The target was a TfoX N-terminal domain-containing protein from Nocardiaceae, and the binder was a 114-residue nanobody. The structures and outcomes described here all came from prediction, and none from experiment.

Target sequence: MAYDELLADRIRDALRDQESLREQKMFGGLAFMVRDRMVVCVGTENRALLVRVDGVREPEYLQLDGAHHAVMGKGRSMGEGWITVDAEALTSEQALQFWVGAALEHHADT

Starting nanobody: QVQLQESGGGLVQAGGSLRLSCAASGSISSLSSMGWYRQAPGKQREFVAISIGGITQEAGSVKGRFTISRDNAKNTVYLQMNSLEPEDTAVYYCNVYKRRVYYWGQGTQVTVSA

The two are predicted to dock like this:
């Protein structure tokens, strides 16, 4: 199983202050769980980061560089609020922190 | 409840700059997002920029020319607009997103002449 270990380290650091943080292998990637609900998943096969955001925010997030509506292996939608972010869009720490913040916003709202 | 007031719009020649401000009244948490949208005549409202917890992103169409910034102590968000083009002409709205609800300002007109 080969998820992006360097990205995983960056996510781990970004979430260090969250309660009940744990990591769980899912879909060949590494999911980060806060209070037993997923916040983000570091992917494999060039899918860099899977985030869950509030569905009403999805249209504006999809206008950001490297953001795409998340699909499953046959191109089927994962549903409202599931976004994948390309690795190229996460090279800066600022970009990483933005997407972590968007995921935490959803997590706090639910 | 959040109330928003934009300011700083006006008429500017192509290539010029403007700085928009949006002051929020009411309680805003560090996780609340603030942002800018715009609406040109006859077009749908378009996303411009967003700040979540002080971390910012701009829409690709304005990246490199527009910069959002936020002063949490003043509950104020700014949009620095450089290298303005006639196509940037629109009413610019700020918003706050809080607990699944958008709060909108009244808008400020930006007009860019050739």
């Amino acid at each position: 199983m080969a998820y992006d270990e360097l990205l995983a380290d960056r996510i781990r650091d970004a979430l260090r202050d969250q309660e009940s943080l744990r990591e769980q292998k899912m879909f060949g990637g590494l999911a980060f769980m806060v209070r037993d609900r997923m916040v983000v998943c570091v992917g494999t096969e060039n899918r860099a980061l899977l985030v869950r955001v509030d569905g009403v925010r999805e249209p504006e997030y999809l206008q950001l560089d490297g953001a795409h509506h998340a699909v499953m292996g046959k191109g089927r939608s994962m549903g409202e609020g599931w976004i994948t972010v390309d690795a190229e869009a996460l090279t800066s720490e600022q970009a990483l922190q933005f997407w972590v913040g968007a995921a935490l916003e959803h997590h706090a709202d639910t | 409840q959040v109330q928003l007031q934009e300011s700083g719009g006006g008429l500017v020649q192509a290539g010029g700059s403007l700085r928009l401000s949006c002051a929020a009244s009411g309680s805003i948490s560090s996780l609340s997002s603030m942002g800018w949208y715009r609406q040109a005549p006859g077009k749908q409202r378009e996303f411009v920029a967003i700040s979540i917890g002080g971390i910012t992103q701009e829409a690709g169409s304005v990246k490199g020319r527009f910069t959002i910034s936020r002063d949490n102590a003043k509950n104020t968000v700014y949009l620095q607009m450089n290298s303005l083009e006639p196509e940037d002409t629109a009413v610019y709205y700020c918003n706050v997103y809080k607990r699944r609800v958008y709060y909108w300002g009244q808008g400020t007109q930006v007009t860019v002449s050739a």

Both chains were numbered sequentially, without an antibody scheme. The site was mostly helical. The nanobody's CDR2 covered a largely hydrophobic patch around target Y61, L64 and F98, while CDR1, CDR3 and framework Y37 met a charged area around target D54, R57, E60 and E105. Each trial mutated the parent, the best binder up to that point.

In the first trial, I52→V + Y102→F left the binder about equally good in the prediction, and the parent was kept. Valine reached the same target residues as isoleucine: Y61, F98, G101 and A102. Phenylalanine, lacking a hydroxyl, gave up hydrogen bonds to target R57 and E60, but binder S33 and Y37 made new ones to that arginine, perhaps compensating.

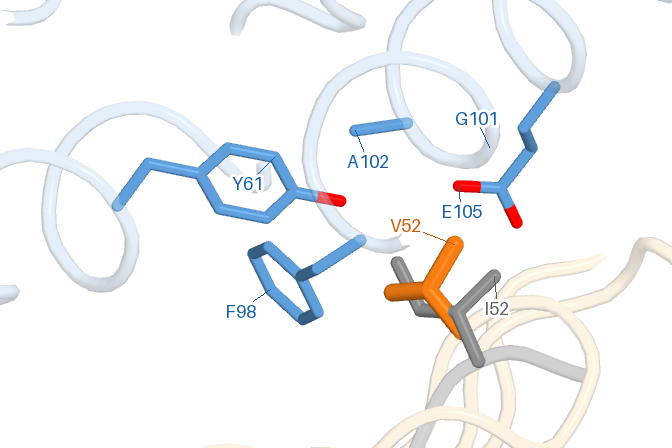
I52→V beside target Y61, F98, G101, A102 and E105, with the old side chain gray, the new one orange and the target blue. Only one of the repeated predictions is pictured each time, with dashes for its possible hydrogen bonds; the text counts only contacts that most of the models share.

Introduced into the same parent, I50→V + R99→Y was a neutral change for predicted binding and was not retained. The shorter valine still rested against target F98. Binder R99 had only grazed target D109, and tyrosine found no lasting partner, so the lost charge had probably contributed little.

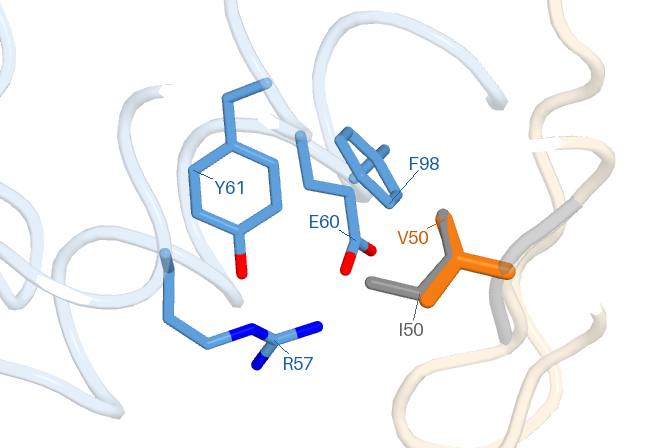
I50→V with target R57, E60, Y61 and F98.

Applied next, L31→H + Y102→H disfavored modelled binding and was dropped. Binder L31 had lain at the fringe of target E105, and Y102 had hydrogen-bonded to target R57 and E60. The variant could not be placed reliably on the target, so contacts could not show which histidine mattered.

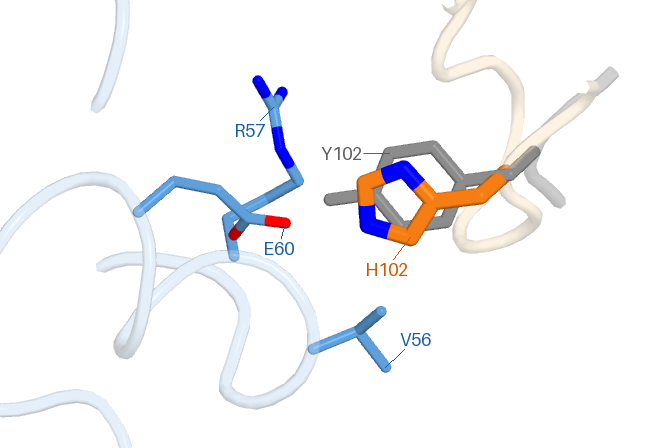
Y102→H with target V56, R57 and E60.

L31→V + Y97→V was expected to leave affinity about intact, and the parent stayed. Position 31 remained peripheral. In CDR3, V97 lost the tyrosine's hydrogen bond to target D54 and its reach to E105, but still lay against target V56 and R57. A small aliphatic group seemed sufficient there.

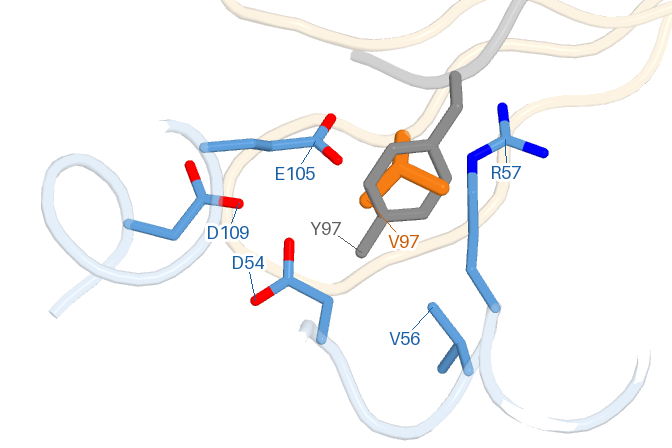
Y97→V with target D54, V56, R57, E105 and D109.

According to the structural model, Q57→A + Y97→F left binding essentially unaffected, so it was set aside. In CDR2, alanine touched target L64 and F98 just as glutamine had. Binder F97 stayed against target D54, V56 and R57 without a hydrogen bond, again suggesting that the hydroxyl was dispensable.

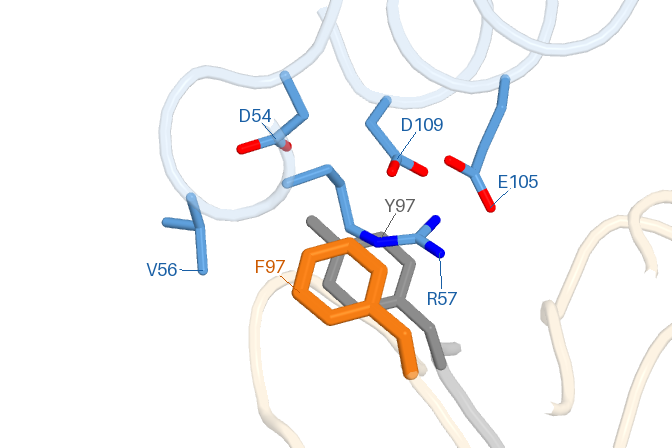
Y97→F with target D54, V56, R57, E105 and D109.

In silico, the affinity of T56→G + Q57→A improved greatly, and this variant became the parent. Glycine surrendered the threonine's hydrogen bond to target Q94 and only brushed F98, while alanine kept target L64 and F98. Binder G60 gained a backbone-to-backbone hydrogen bond with target Q63. Smaller, more flexible residues may have let CDR2 settle better. Since Q57→A had appeared in a neutral pair, the glycine or the combination was the likelier cause.

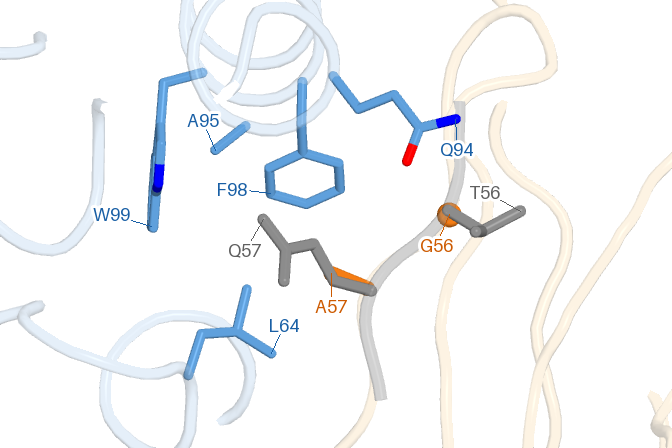
T56→G + Q57→A with target L64, Q94, A95, F98 and W99.

L31→F + I52→T left a weaker predicted binder and was rejected. Phenylalanine reached target L104 and A108, and threonine kept the isoleucine's neighbors while hydrogen-bonding to the target F98 backbone. However, binder G60 lost its bond to target Q63, and Y102 its bond to target R57. A polar group in the hydrophobic patch may have been costly, though the added ring could also have shifted the fit.

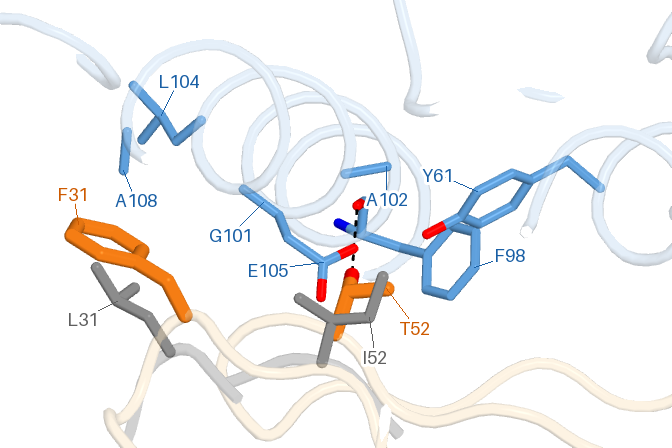
L31→F + I52→T with target Y61, F98, G101, A102, L104, E105 and A108.

S33→V + A57→T was a setback for computed binding and was discarded. In CDR1, valine replaced the serine's hydrogen bond to target R57 with simple contact against R57 and E105, plausibly a poor trade between charged groups. Threonine touched the same target L64 and F98 as alanine, although its branching could not be cleared of blame.

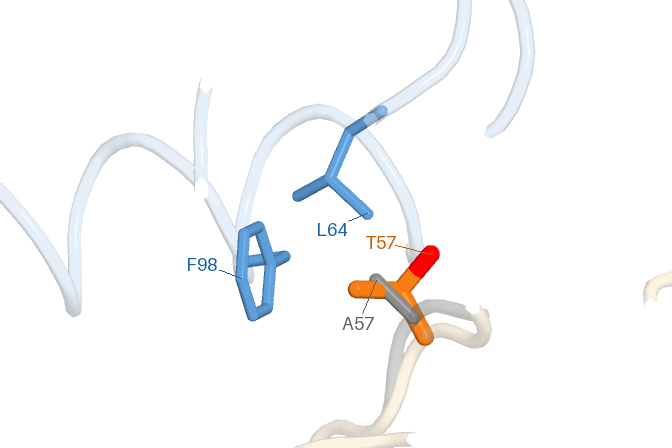
A57→T with target L64 and F98.

Applied to the parent, S32→N + I55→Y favored predicted binding, and both mutations were carried forward. Asparagine, like serine, hardly met target E105. Tyrosine covered the same target Q94, Q97 and F98 as isoleucine, perhaps more fully with its broad ring. Elsewhere, binder L31 reached target L104, I50 reached target Y61, and the S33 backbone bonded to target E105. Neither mutation could be credited alone.

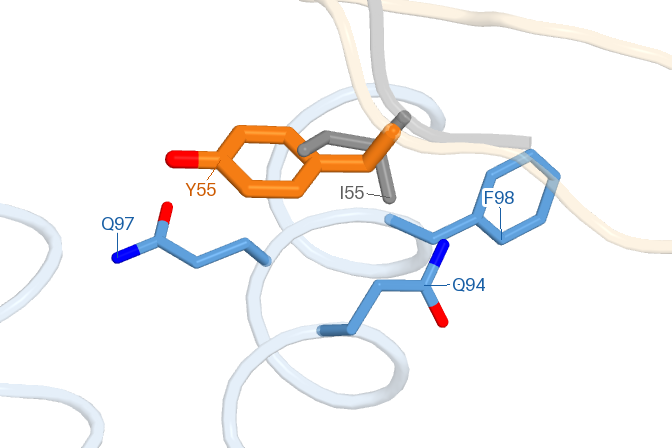
I55→Y with target Q94, Q97 and F98.

Y55→R + Y97→F was expected to leave affinity much as it was, and the parent stood. Arginine lay along target Q94, Q97 and F98, its long chain apparently standing in for the ring. Binder F97 kept the tyrosine's neighbors but not the hydrogen bond to target D54, whose loss once more seemed tolerable.

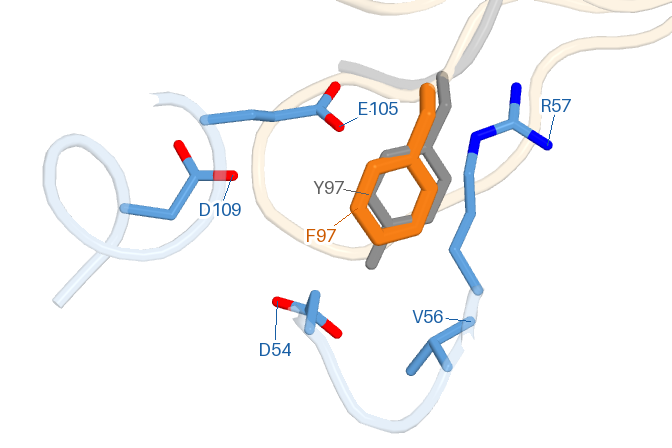
Y97→F with target D54, V56, R57, E105 and D109.

In the model, Y97→V + Y102→W made little difference to binding and was not adopted. Valine retreated to target V56 and R57. Tryptophan exchanged the hydrogen bonds to target R57 and E60 for contact with both and with V56. Binder S33 made additional bonds to target R57 and E105, possibly offsetting the losses.

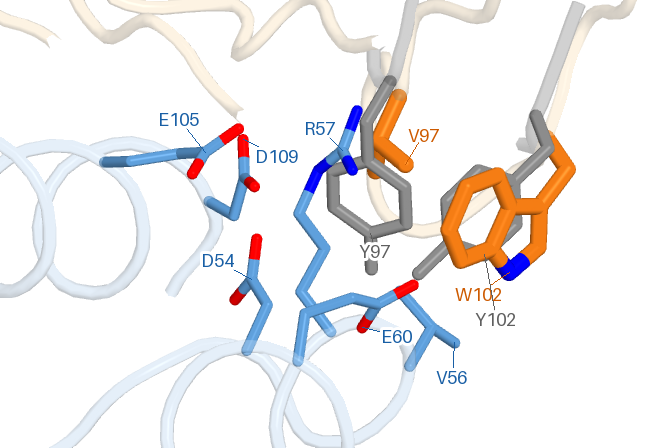
Y97→V + Y102→W with target D54, V56, R57, E60, E105 and D109.

The computed affinity of A59→G + Y102→L was on par with the parent, which was retained. Binder position 59 sat at the edge of target L64 either way. Leucine traded the tyrosine's hydrogen bonds for hydrophobic contact with target V56. Binder S33 and Y37 gained bonds to target R57, while R100 lost a salt bridge to target D54.

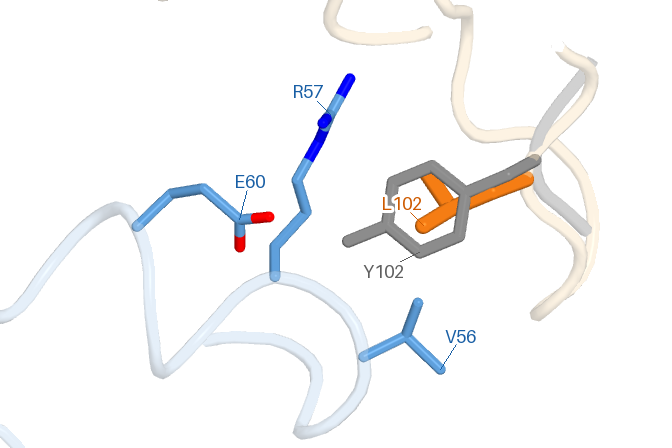
Y102→L with target V56, R57 and E60.

Y97→L + Y102→L gave a stronger predicted binder, which became the parent. Both tyrosines' hydrogen bonds disappeared: L97 lay against target D54, V56 and R57, and L102 against target V56. Two leucines may have suited that valine while leaving target R57 accessible to binder S33 and Y37. The surrounding contacts changed just as in the previous trial, however, so they did not explain the gain. The comparison pointed to L97 or the pairing.

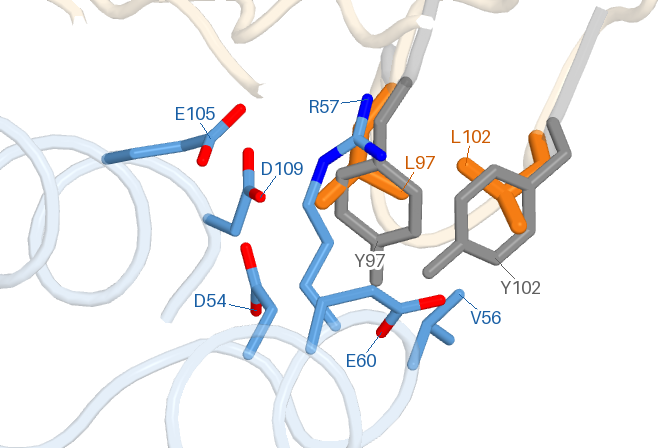
Y97→L + Y102→L with target D54, V56, R57, E60, E105 and D109.

Introduced into this binder, A57→Q + L102→R was neutral for modelled binding and was not kept. Glutamine touched target L64 and F98 as alanine had, further suggesting that G56 drove the earlier large gain. Arginine kept target V56, hydrogen-bonded to its backbone and formed a salt bridge with target E60. Binder R100 also bridged to target D54 and E80. Repulsion between the new arginine and nearby target R57 may have cancelled these benefits.

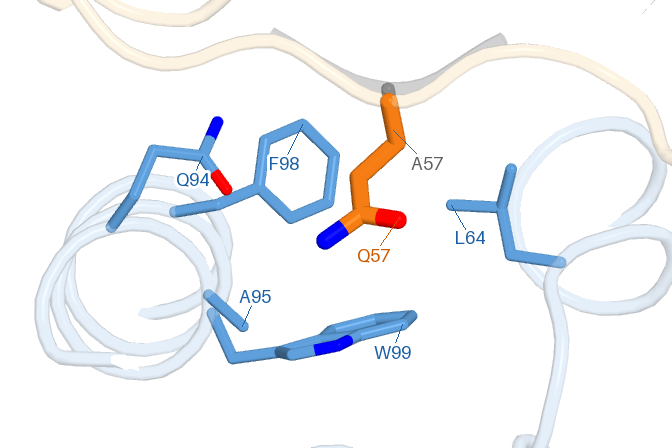
A57→Q with target L64, Q94, A95, F98 and W99.

Y55→L + N95→S disfavored predicted binding, so the parent remained. Leucine still met target Q94, Q97 and F98, and serine preserved the asparagine's hydrogen bond to target R57. The binder G56 backbone lost a bond to target Q94, though. Tyrosine and arginine at 55 had both fared better than leucine or isoleucine, hinting that reach mattered, but each had come with a second mutation.

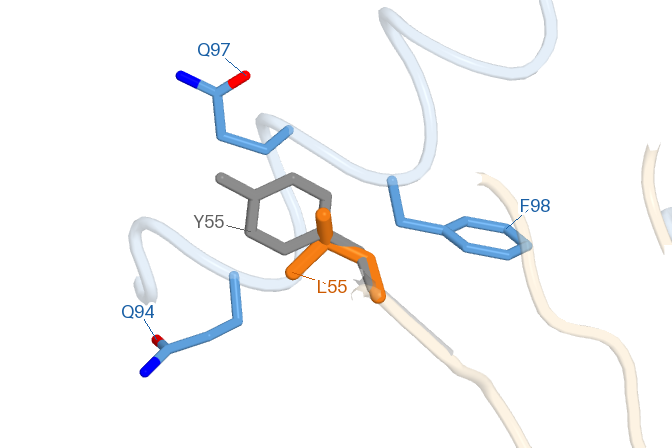
Y55→L with target Q94, Q97 and F98.

S33→F + L97→Y was expected to lower affinity sharply and was rejected. Binder S33 had bonded to target R57 and E105 through both side chain and backbone, whereas phenylalanine merely leaned on R57. Binder I50 and N95 also lost that arginine, and L102 lost target V56. Y97 regained its bond to target D54. As earlier parents had carried Y97, crowding by F33 seemed the main cause.

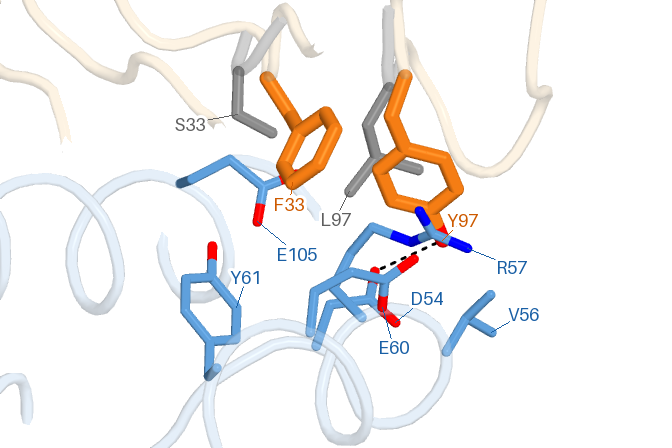
S33→F + L97→Y with target D54, V56, R57, E60, Y61 and E105.

According to the model, S33→Y + I52→E greatly decreased binding, and it was discarded. Tyrosine kept only the serine's backbone bond to target R57 and extended onto target Y61, F98, G101 and A102, where binder I52 had sat. Glutamate left that patch and scarcely reached target Q97. Burying a charge there would be costly, and the ring's contacts apparently could not repay the lost isoleucine and serine.

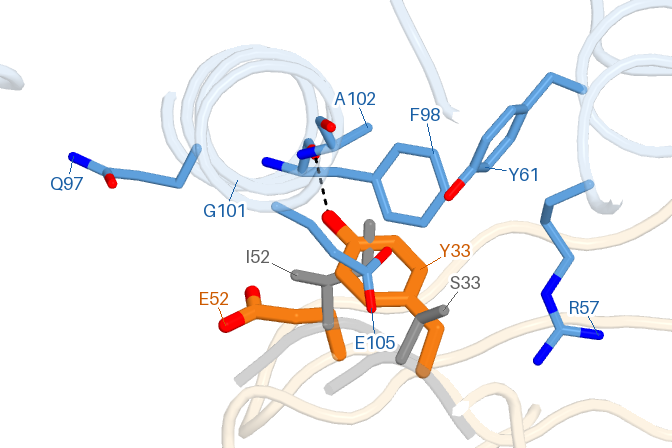
S33→Y + I52→E with target R57, Y61, Q97, F98, G101, A102 and E105.

In silico, the affinity of L31→Q + I50→L matched the parent's, and the pair was set aside. Glutamine lost the leucine's contact with target L104 and only skimmed E105, suggesting that this edge mattered little. Binder L50 kept target R57, Y61 and F98, as might be expected of a similar aliphatic residue.

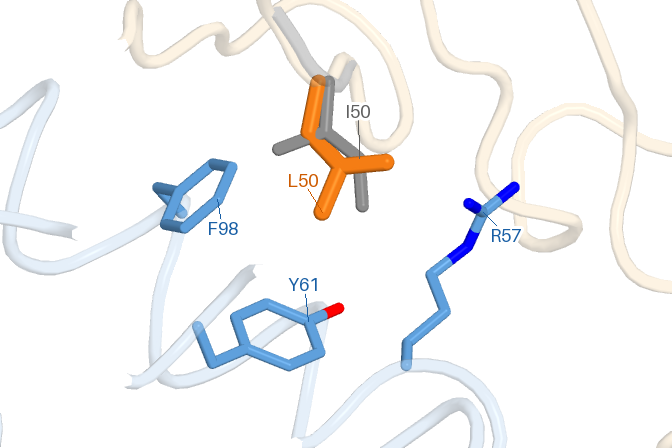
I50→L with target R57, Y61 and F98.

S33→P + R99→K left the binder weaker in the prediction and was dropped. Proline kept a backbone bond to target R57 but, with no hydroxyl or amide hydrogen, only rested against target E105. Lysine stayed as remote from target D109 as arginine had been, and binder K63 lost its salt bridge to target D65. The proline was the likelier cause.

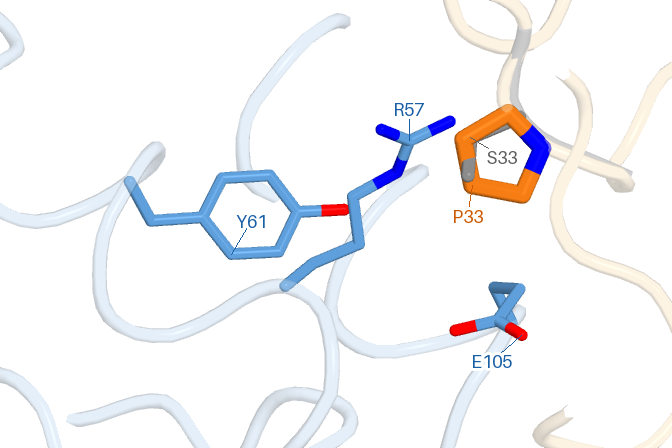
S33→P with target R57, Y61 and E105.

The best design overall carried S32→N + I55→Y + T56→G + Q57→A + Y97→L + Y102→L. It was predicted to bind far better than the starting nanobody, with a confidently modelled interface.

Final nanobody: QVQLQESGGGLVQAGGSLRLSCAASGSISSLNSMGWYRQAPGKQREFVAISIGGYGAEAGSVKGRFTISRDNAKNTVYLQMNSLEPEDTAVYYCNVLKRRVLYWGQGTQVTVSA

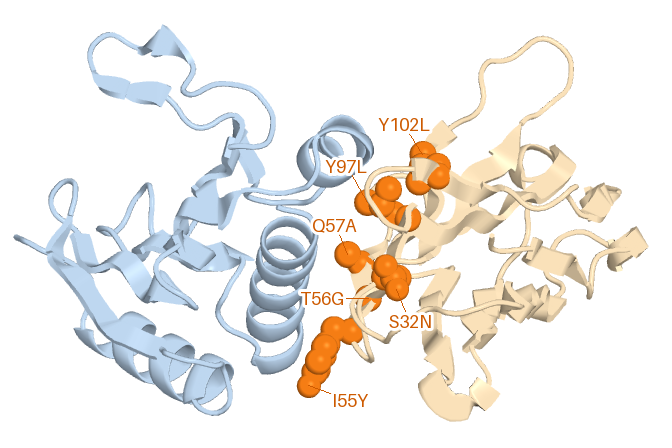
The final complex, with the target pale blue, the binder pale orange and side chains that differ from the start as orange spheres.

Against the target patch of Y61, F98, G101 and A102, the predictions favored aliphatic side chains at binder 50 and 52. Variants with threonine or glutamate at 52 fared worse. They also favored glycine at binder 56 and a long or broad residue, such as tyrosine, at 55 over target Q94, Q97 and F98. Alanine or glutamine served at binder 57.

Around target R57, the predictions favored a small hydrogen-bonding residue at binder 33, supported by Y37 and N95. Every variant that replaced this serine with a nonpolar or bulky residue declined, although each carried a second mutation. Leucines at binder 97 and 102 suited target V56, and the tyrosine hydrogen bonds they replaced appeared unnecessary. Binder F47 against target E60, Q63 and L64, and binder K63 paired with target D65, completed the main interface but were never mutated. Overall, the predictions favored avoiding bulk at binder 33 and polarity at 52, and showed no clear gain from adding positive charge beside target R57.